The starting design was a 118-residue nanobody modelled against a hemerythrin family protein from Rhodospirillales.

Target sequence: MKDFSLGEAGLTGYRTLDGEHHVQIDLLSAFSRVASGAQEGGDLDEIFDRLVEYTKVHFASEQMLMRLYQYPRFDEHVVDHERTIERLEDLRQALARADETQARAVAADLKEWIIAHICSADLMLGQYLVRLGVGPG

Starting nanobody: QVQLVESGGGLVQPGGSLRLSCVASGFTFSFRYMNWFRQAPGKEREFVAGVRTRDGETYYADSVKGRFTVSRDDAKNTVYLQMNSLKPEDTGVYYCKRRTGKGFKGLWGQGTQVTVSS

Every structure and binding outcome described here came from computation rather than experiment. Residues are numbered sequentially along each chain, not by an antibody scheme.

The nanobody sat on a mostly helical surface. Its Arg32, Arg52, Arg54 and Arg99 formed salt bridges with an acidic stretch of the target comprising Asp43, Asp45, Asp49 and Glu53. Binder Tyr33, Asn35 and Tyr59 gathered around target Ala96, while Phe104 in CDR3 rested among target Leu44, Leu95, Ala98, Glu100 and Ala103.

## Mutant 1: N35L/F104W

The predicted effect of N35L/F104W was stronger binding than the starting design's. Trp104 kept the phenylalanine's packing and added a hydrogen bond to the backbone of target Ala35, while binder Gly103 gained a backbone hydrogen bond with target Gly42. In CDR1, Leu35 gave up the asparagine's bond to target Ala96, and binder Arg99 lost its bond to target Leu95. The larger ring and its NH donor plausibly outweighed these losses, but the replacements were not separated. Both were carried forward.

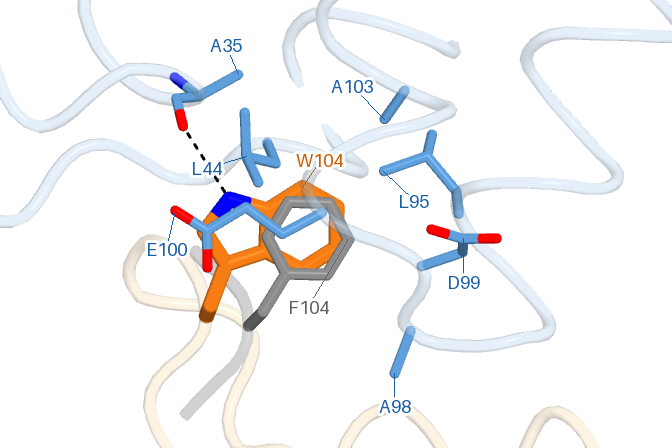
F104W, with the old side chain in gray, the new one in orange and target residues including Ala35, Leu44 and Leu95 in blue. Here and below, any dashes link polar atoms that lie close in one sampled model; the description keeps to bonds found in a majority of the models.

## Mutant 2: W104Y

With W104Y, predicted binding moved sharply downward from the best design so far. The mutant could not be placed reliably on the target, so its contacts were unknown. Tyrosine is aromatic and can donate a hydrogen bond, but its hydroxyl may have suited the greasy surroundings of target Leu44 and Leu95 poorly.

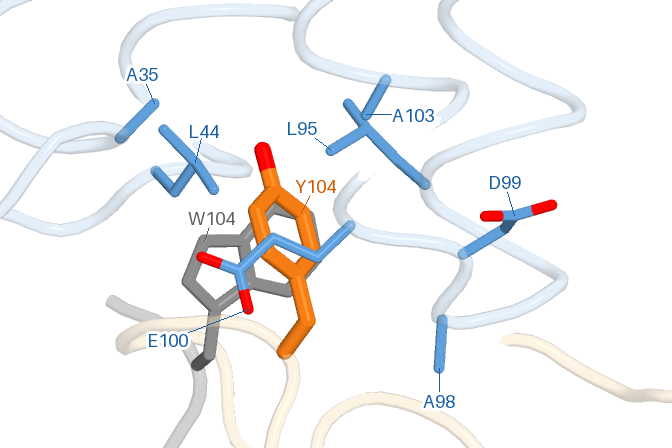
W104Y among target Ala35, Leu44, Leu95 and Ala103.

## Mutant 3: L35N/K105D

The L35N/K105D mutant was predicted to bind on par with the best design so far, and was not kept. Binder Asn35 and Arg99 recovered their hydrogen bonds to the backbones of target Ala96 and Leu95. Neither lysine nor aspartate at binder position 105 made lasting contact. Unless the replacements cancelled out, Leu35 offered little, which pointed toward Trp104 as the source of the earlier gain.

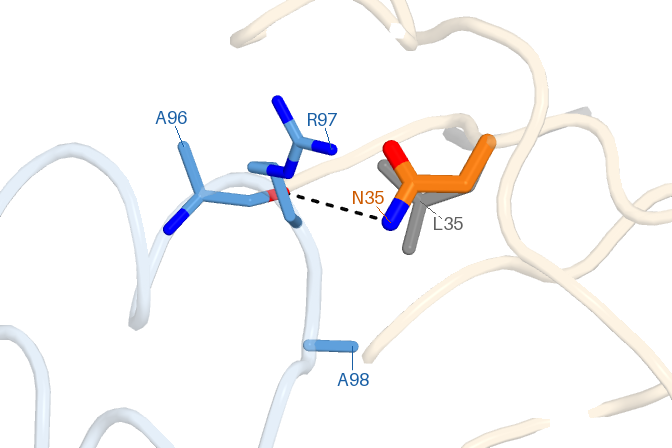
L35N beside target Ala96, Arg97 and Ala98.

## Mutant 4: G103Y

The expected effect of G103Y was much weaker binding. Gly103 had bonded backbone to backbone with Gly42 in a target loop, and no dependable arrangement emerged with tyrosine. This close approach may have required glycine's small size or its unusual backbone freedom.

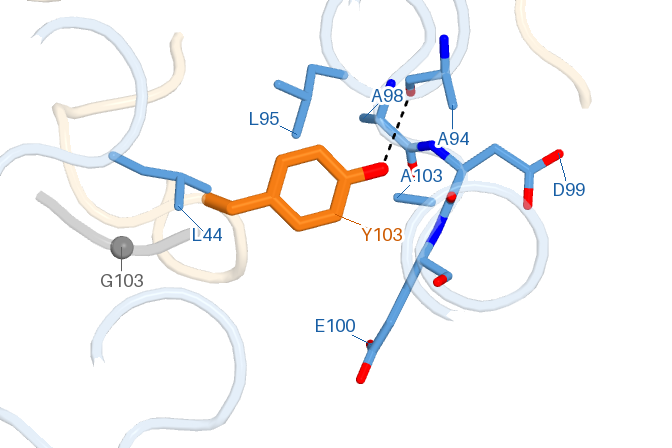
G103Y near target Leu44, Leu95 and Ala98.

## Mutant 5: R32Y

For R32Y, the direction of computed binding was steeply downward. Arg32 in CDR1 had formed a salt bridge with target Asp43, and the mutant's position on the target was uncertain. A rigid, neutral ring was probably a poor substitute for a flexible cation beside this acidic stretch.

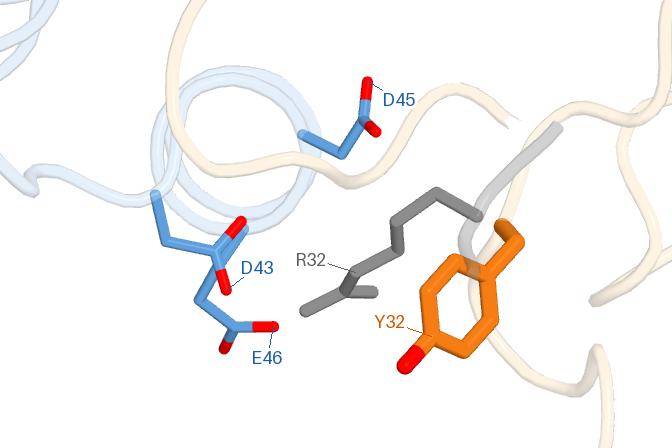
R32Y near target Asp43, Asp45 and Glu46.

## Mutant 6: Y59M/R99P

The Y59M/R99P mutant was predicted to bind far more weakly than the best design so far. Tyr59 had lain against target Gln93 and Ala96, and Arg99 had paired with target Asp45. No trustworthy complex was obtained. Proline removed a charge and may have distorted CDR3, but the loss could not be assigned to either replacement alone.

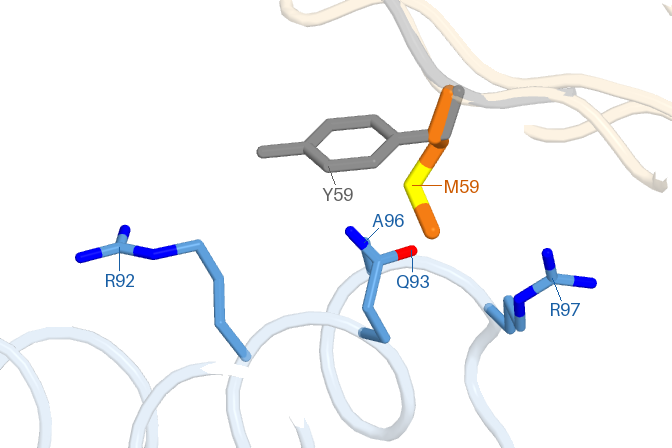
Y59M, laid onto the earlier design's pose, beside target Arg92, Gln93, Ala96 and Arg97.

## Mutant 7: L35N/R52S

The modelled effect of L35N/R52S was that binding became stronger. Asn35 regained its hydrogen bond to the backbone of target Ala96. Arg52 in CDR2 had sat close to the like charge of target Arg92, whereas Ser52 made no persistent contact. Since restoring Asn35 had brought no clear gain in mutant 3, relief of this repulsion was a plausible, though unproven, explanation.

Neighbouring contacts also shifted. Binder Arg32 switched its salt bridge from target Asp43 to Asp49, itself coming near target Arg92. Binder Tyr33 lost its hydrogen bond to target Asp45 but settled against Leu95, and binder Gly101 lost its backbone bond with target Leu44. Both replacements were carried forward.

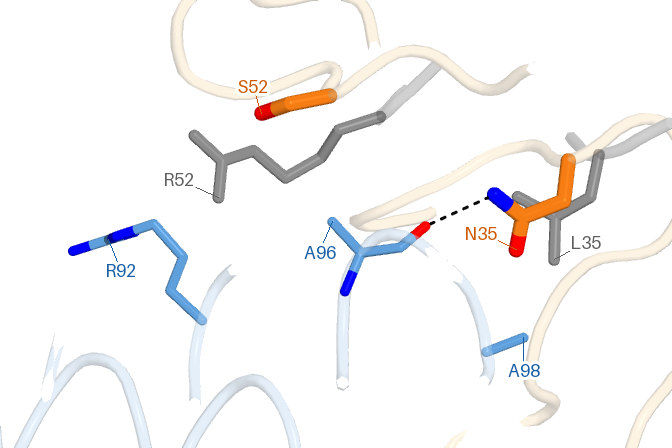
L35N/R52S with target Arg92, Ala96 and Ala98.

## Mutant 8: Y33H/G101R

Y33H/G101R sent predicted binding far downward. Tyr33 had covered target Asp45, Leu95 and Ala96, and Gly101 had shared a backbone hydrogen bond with target Asp43. The mutant had no convincing placement. Histidine may have supplied too little packing surface, or arginine may have crowded the loop despite its complementary charge; the two effects could not be told apart.

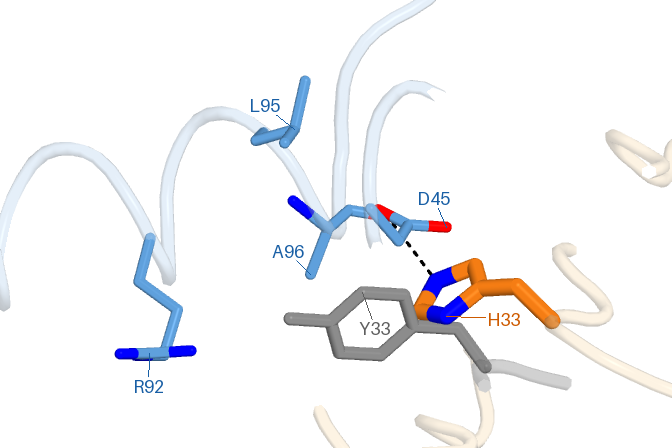
Y33H beside target Asp45, Arg92, Leu95 and Ala96.

## Mutant 9: R99L/W104F

The R99L/W104F mutant was expected to bind much more weakly than the best design so far. It gave no reliable complex, but leucine could not have reproduced Arg99's salt bridge to target Asp45, nor phenylalanine Trp104's hydrogen bond to target Ala35. The starting design had accommodated Phe104, which cast more suspicion on Leu99, although both may have contributed.

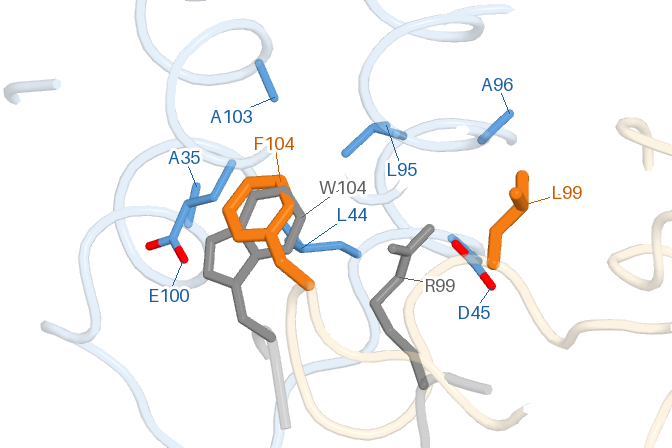
R99L/W104F with target Ala35, Leu44, Asp45 and Leu95.

## Mutant 10: T53S

The predicted effect of T53S was stronger binding, and the replacement was carried forward. Neither threonine nor serine at this CDR2 position touched the target consistently, so the contacts did not explain why removing a methyl group helped.

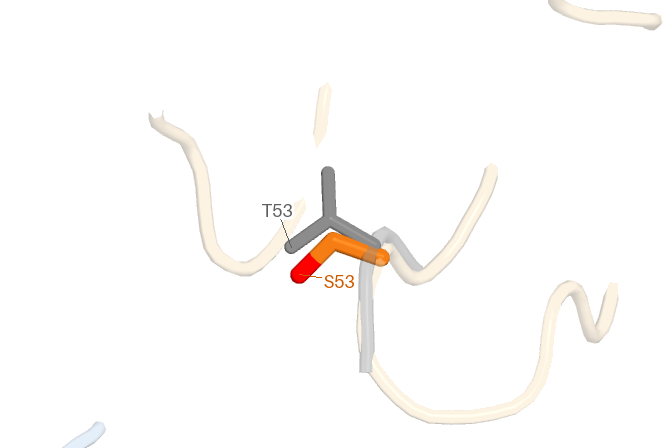
T53S, with no target residue close enough to be drawn.

## Mutant 11: G103L

With G103L, computed binding fell a long way. Leu103 leaned against target Leu44, but the glycine's backbone hydrogen bond with target Gly42 disappeared, as did the one between binder Gly101 and target Asp43. Together with G103Y, this suggested that a bulky side chain here disrupted the pairing of the two loops, at a cost that hydrophobic contact did not repay.

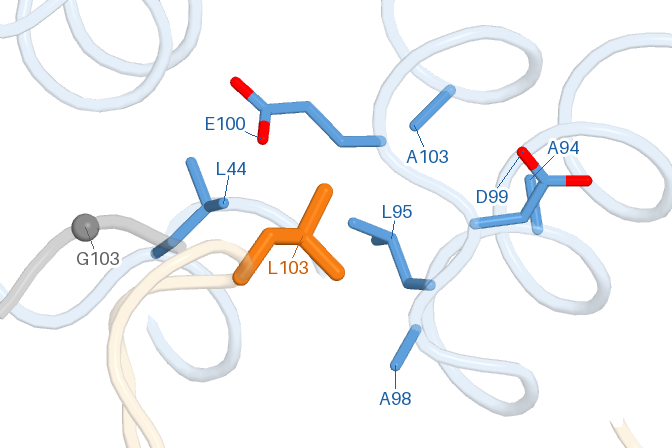
G103L, with the old binder laid onto the new pose, near target Leu44, Leu95 and Ala98.

## Mutant 12: R99K

The R99K mutant's predicted binding was far weaker than that of the best design so far. Arg99 had linked target Asp45, through a salt bridge, with the backbone of Leu95, through a hydrogen bond. The lysine version could not be positioned with confidence. Charge alone was apparently insufficient, perhaps because arginine's longer reach and branched guanidinium group were needed to span the site.

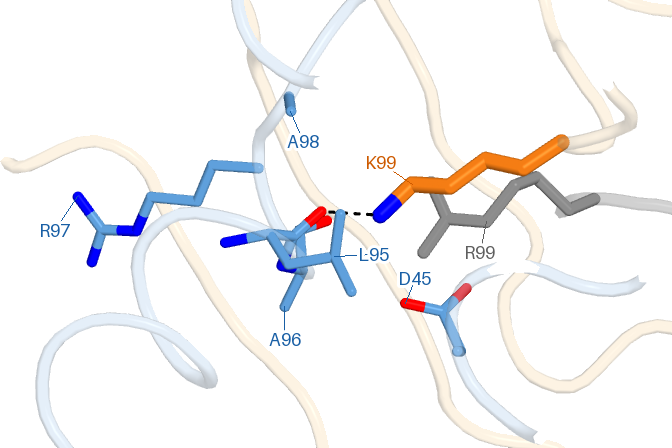
R99K near target Asp45, Leu95 and Ala96.

## Mutant 13: W104S

The computed effect of W104S was that binding became much weaker. Ser104 still touched target Ala35, but lost the hydrogen bond to it and the packing against Leu44, Leu95, Glu100 and Ala103. The backbone bond between binder Gly101 and target Asp43 also went, suggesting that the large ring both filled this site and steadied CDR3.

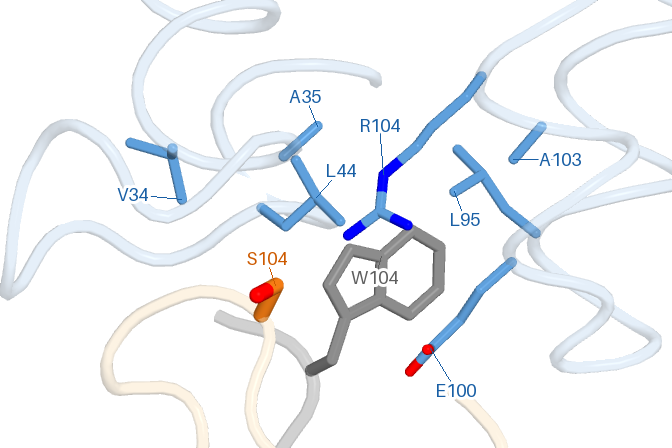
W104S among target Ala35, Leu44, Leu95, Glu100 and Ala103.

## Mutant 14: R54K

For R54K, predicted binding showed no clear movement, and the replacement was not kept. Arg54 in CDR2 had formed a salt bridge with target Asp49, whereas Lys54 only brushed Asp49 and Glu53. Binder Tyr59 also lost contact with target Gln93. In contrast to position 99, a nearby positive charge may have been enough here.

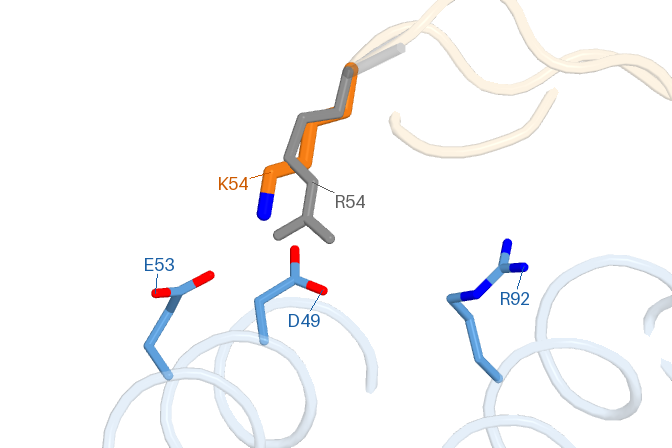
R54K near target Asp49, Glu53 and Arg92.

## Mutant 15: R32P

The R32P mutant was modelled as binding far more weakly than the best design so far. Arg32 had rested on target Asp45 and paired with Asp49, while Pro32 merely grazed Asp45. Binder Tyr33 lost contact with target Leu95 and binder Gly101 its bond with target Asp43, although Trp104 picked up target Ala98. As with R32Y, the missing charge probably mattered, and proline may also have reshaped CDR1.

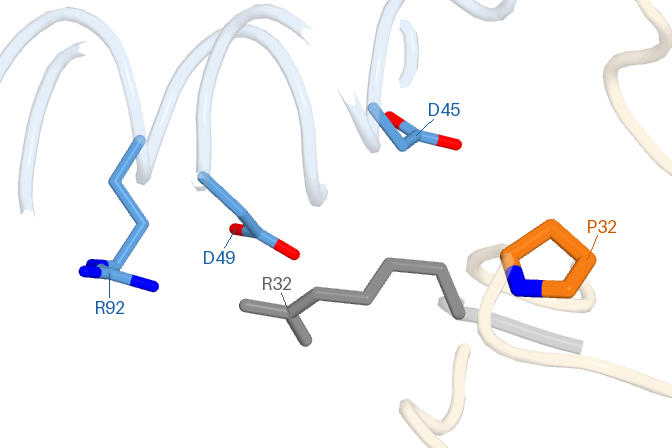
R32P near target Asp45, Asp49 and Arg92.

## Mutant 16: Y59V

Y59V was expected to make binding neither stronger nor weaker, and was not kept. Tyr59 had contacted target Gln93 and Ala96, and Val59 lay against Ala96 and Arg97 instead. A smaller nonpolar side chain seemed adequate for this part of the surface.

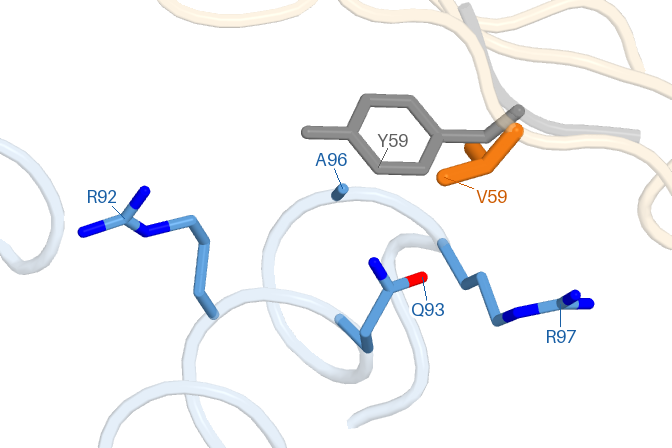
Y59V beside target Gln93, Ala96 and Arg97.

## Mutant 17: R99G

R99G took predicted binding sharply downward. Glycine left no side chain to reach target Asp45 or the backbone of Leu95, and no credible bound arrangement was found. Every mutant lacking Arg99 had fared similarly, consistent with a need for both its charge and its shape.

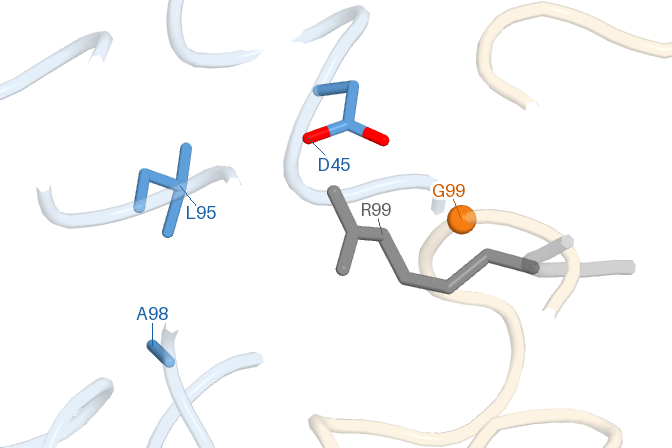
R99G near target Asp45, Leu95 and Ala98.

## The final design

The best design overall was mutant 10, which differed from the start by R52S/T53S/F104W, position 35 having returned to asparagine. Its interface was modelled with confidence, and its predicted binding was far stronger than the starting design's.

Final sequence: QVQLVESGGGLVQPGGSLRLSCVASGFTFSFRYMNWFRQAPGKEREFVAGVSSRDGETYYADSVKGRFTVSRDDAKNTVYLQMNSLKPEDTGVYYCKRRTGKGWKGLWGQGTQVTVSS

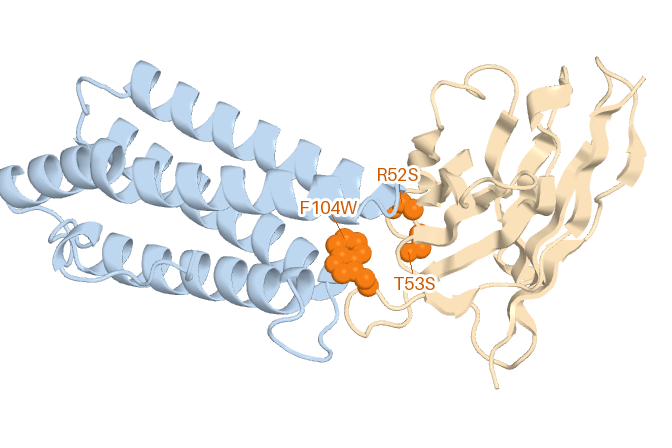
The final complex, with the target in pale blue, the binder in pale orange and the side chains that differ from the start as orange spheres.

## What this target wanted from a binder

The predictions favored an interface built around CDR3. Position 104 did best with tryptophan, which covered target Leu44 and Leu95 while hydrogen-bonding to the backbone of Ala35. Position 99 called for arginine specifically, joining target Asp45 to the backbone of Leu95. Glycines at 101 and 103 paired with the target loop at Asp43 and Gly42, although only Gly103 was tested alone.

Outside CDR3, the predictions favored Arg32 against the acidic stretch and serines at 52 and 53. Binder Tyr33 and Asn35 contacted target Ala96, but their separate contributions remained unresolved. Positions 54 and 59 were more forgiving, accepting lysine and valine respectively.

The changes to avoid, by these predictions, were bulk at 103, tyrosine or a small polar residue at 104, and the loss of Arg32 or Arg99. A positive charge at 52 also appeared unhelpful, since target Arg92 bordered the otherwise acidic patch.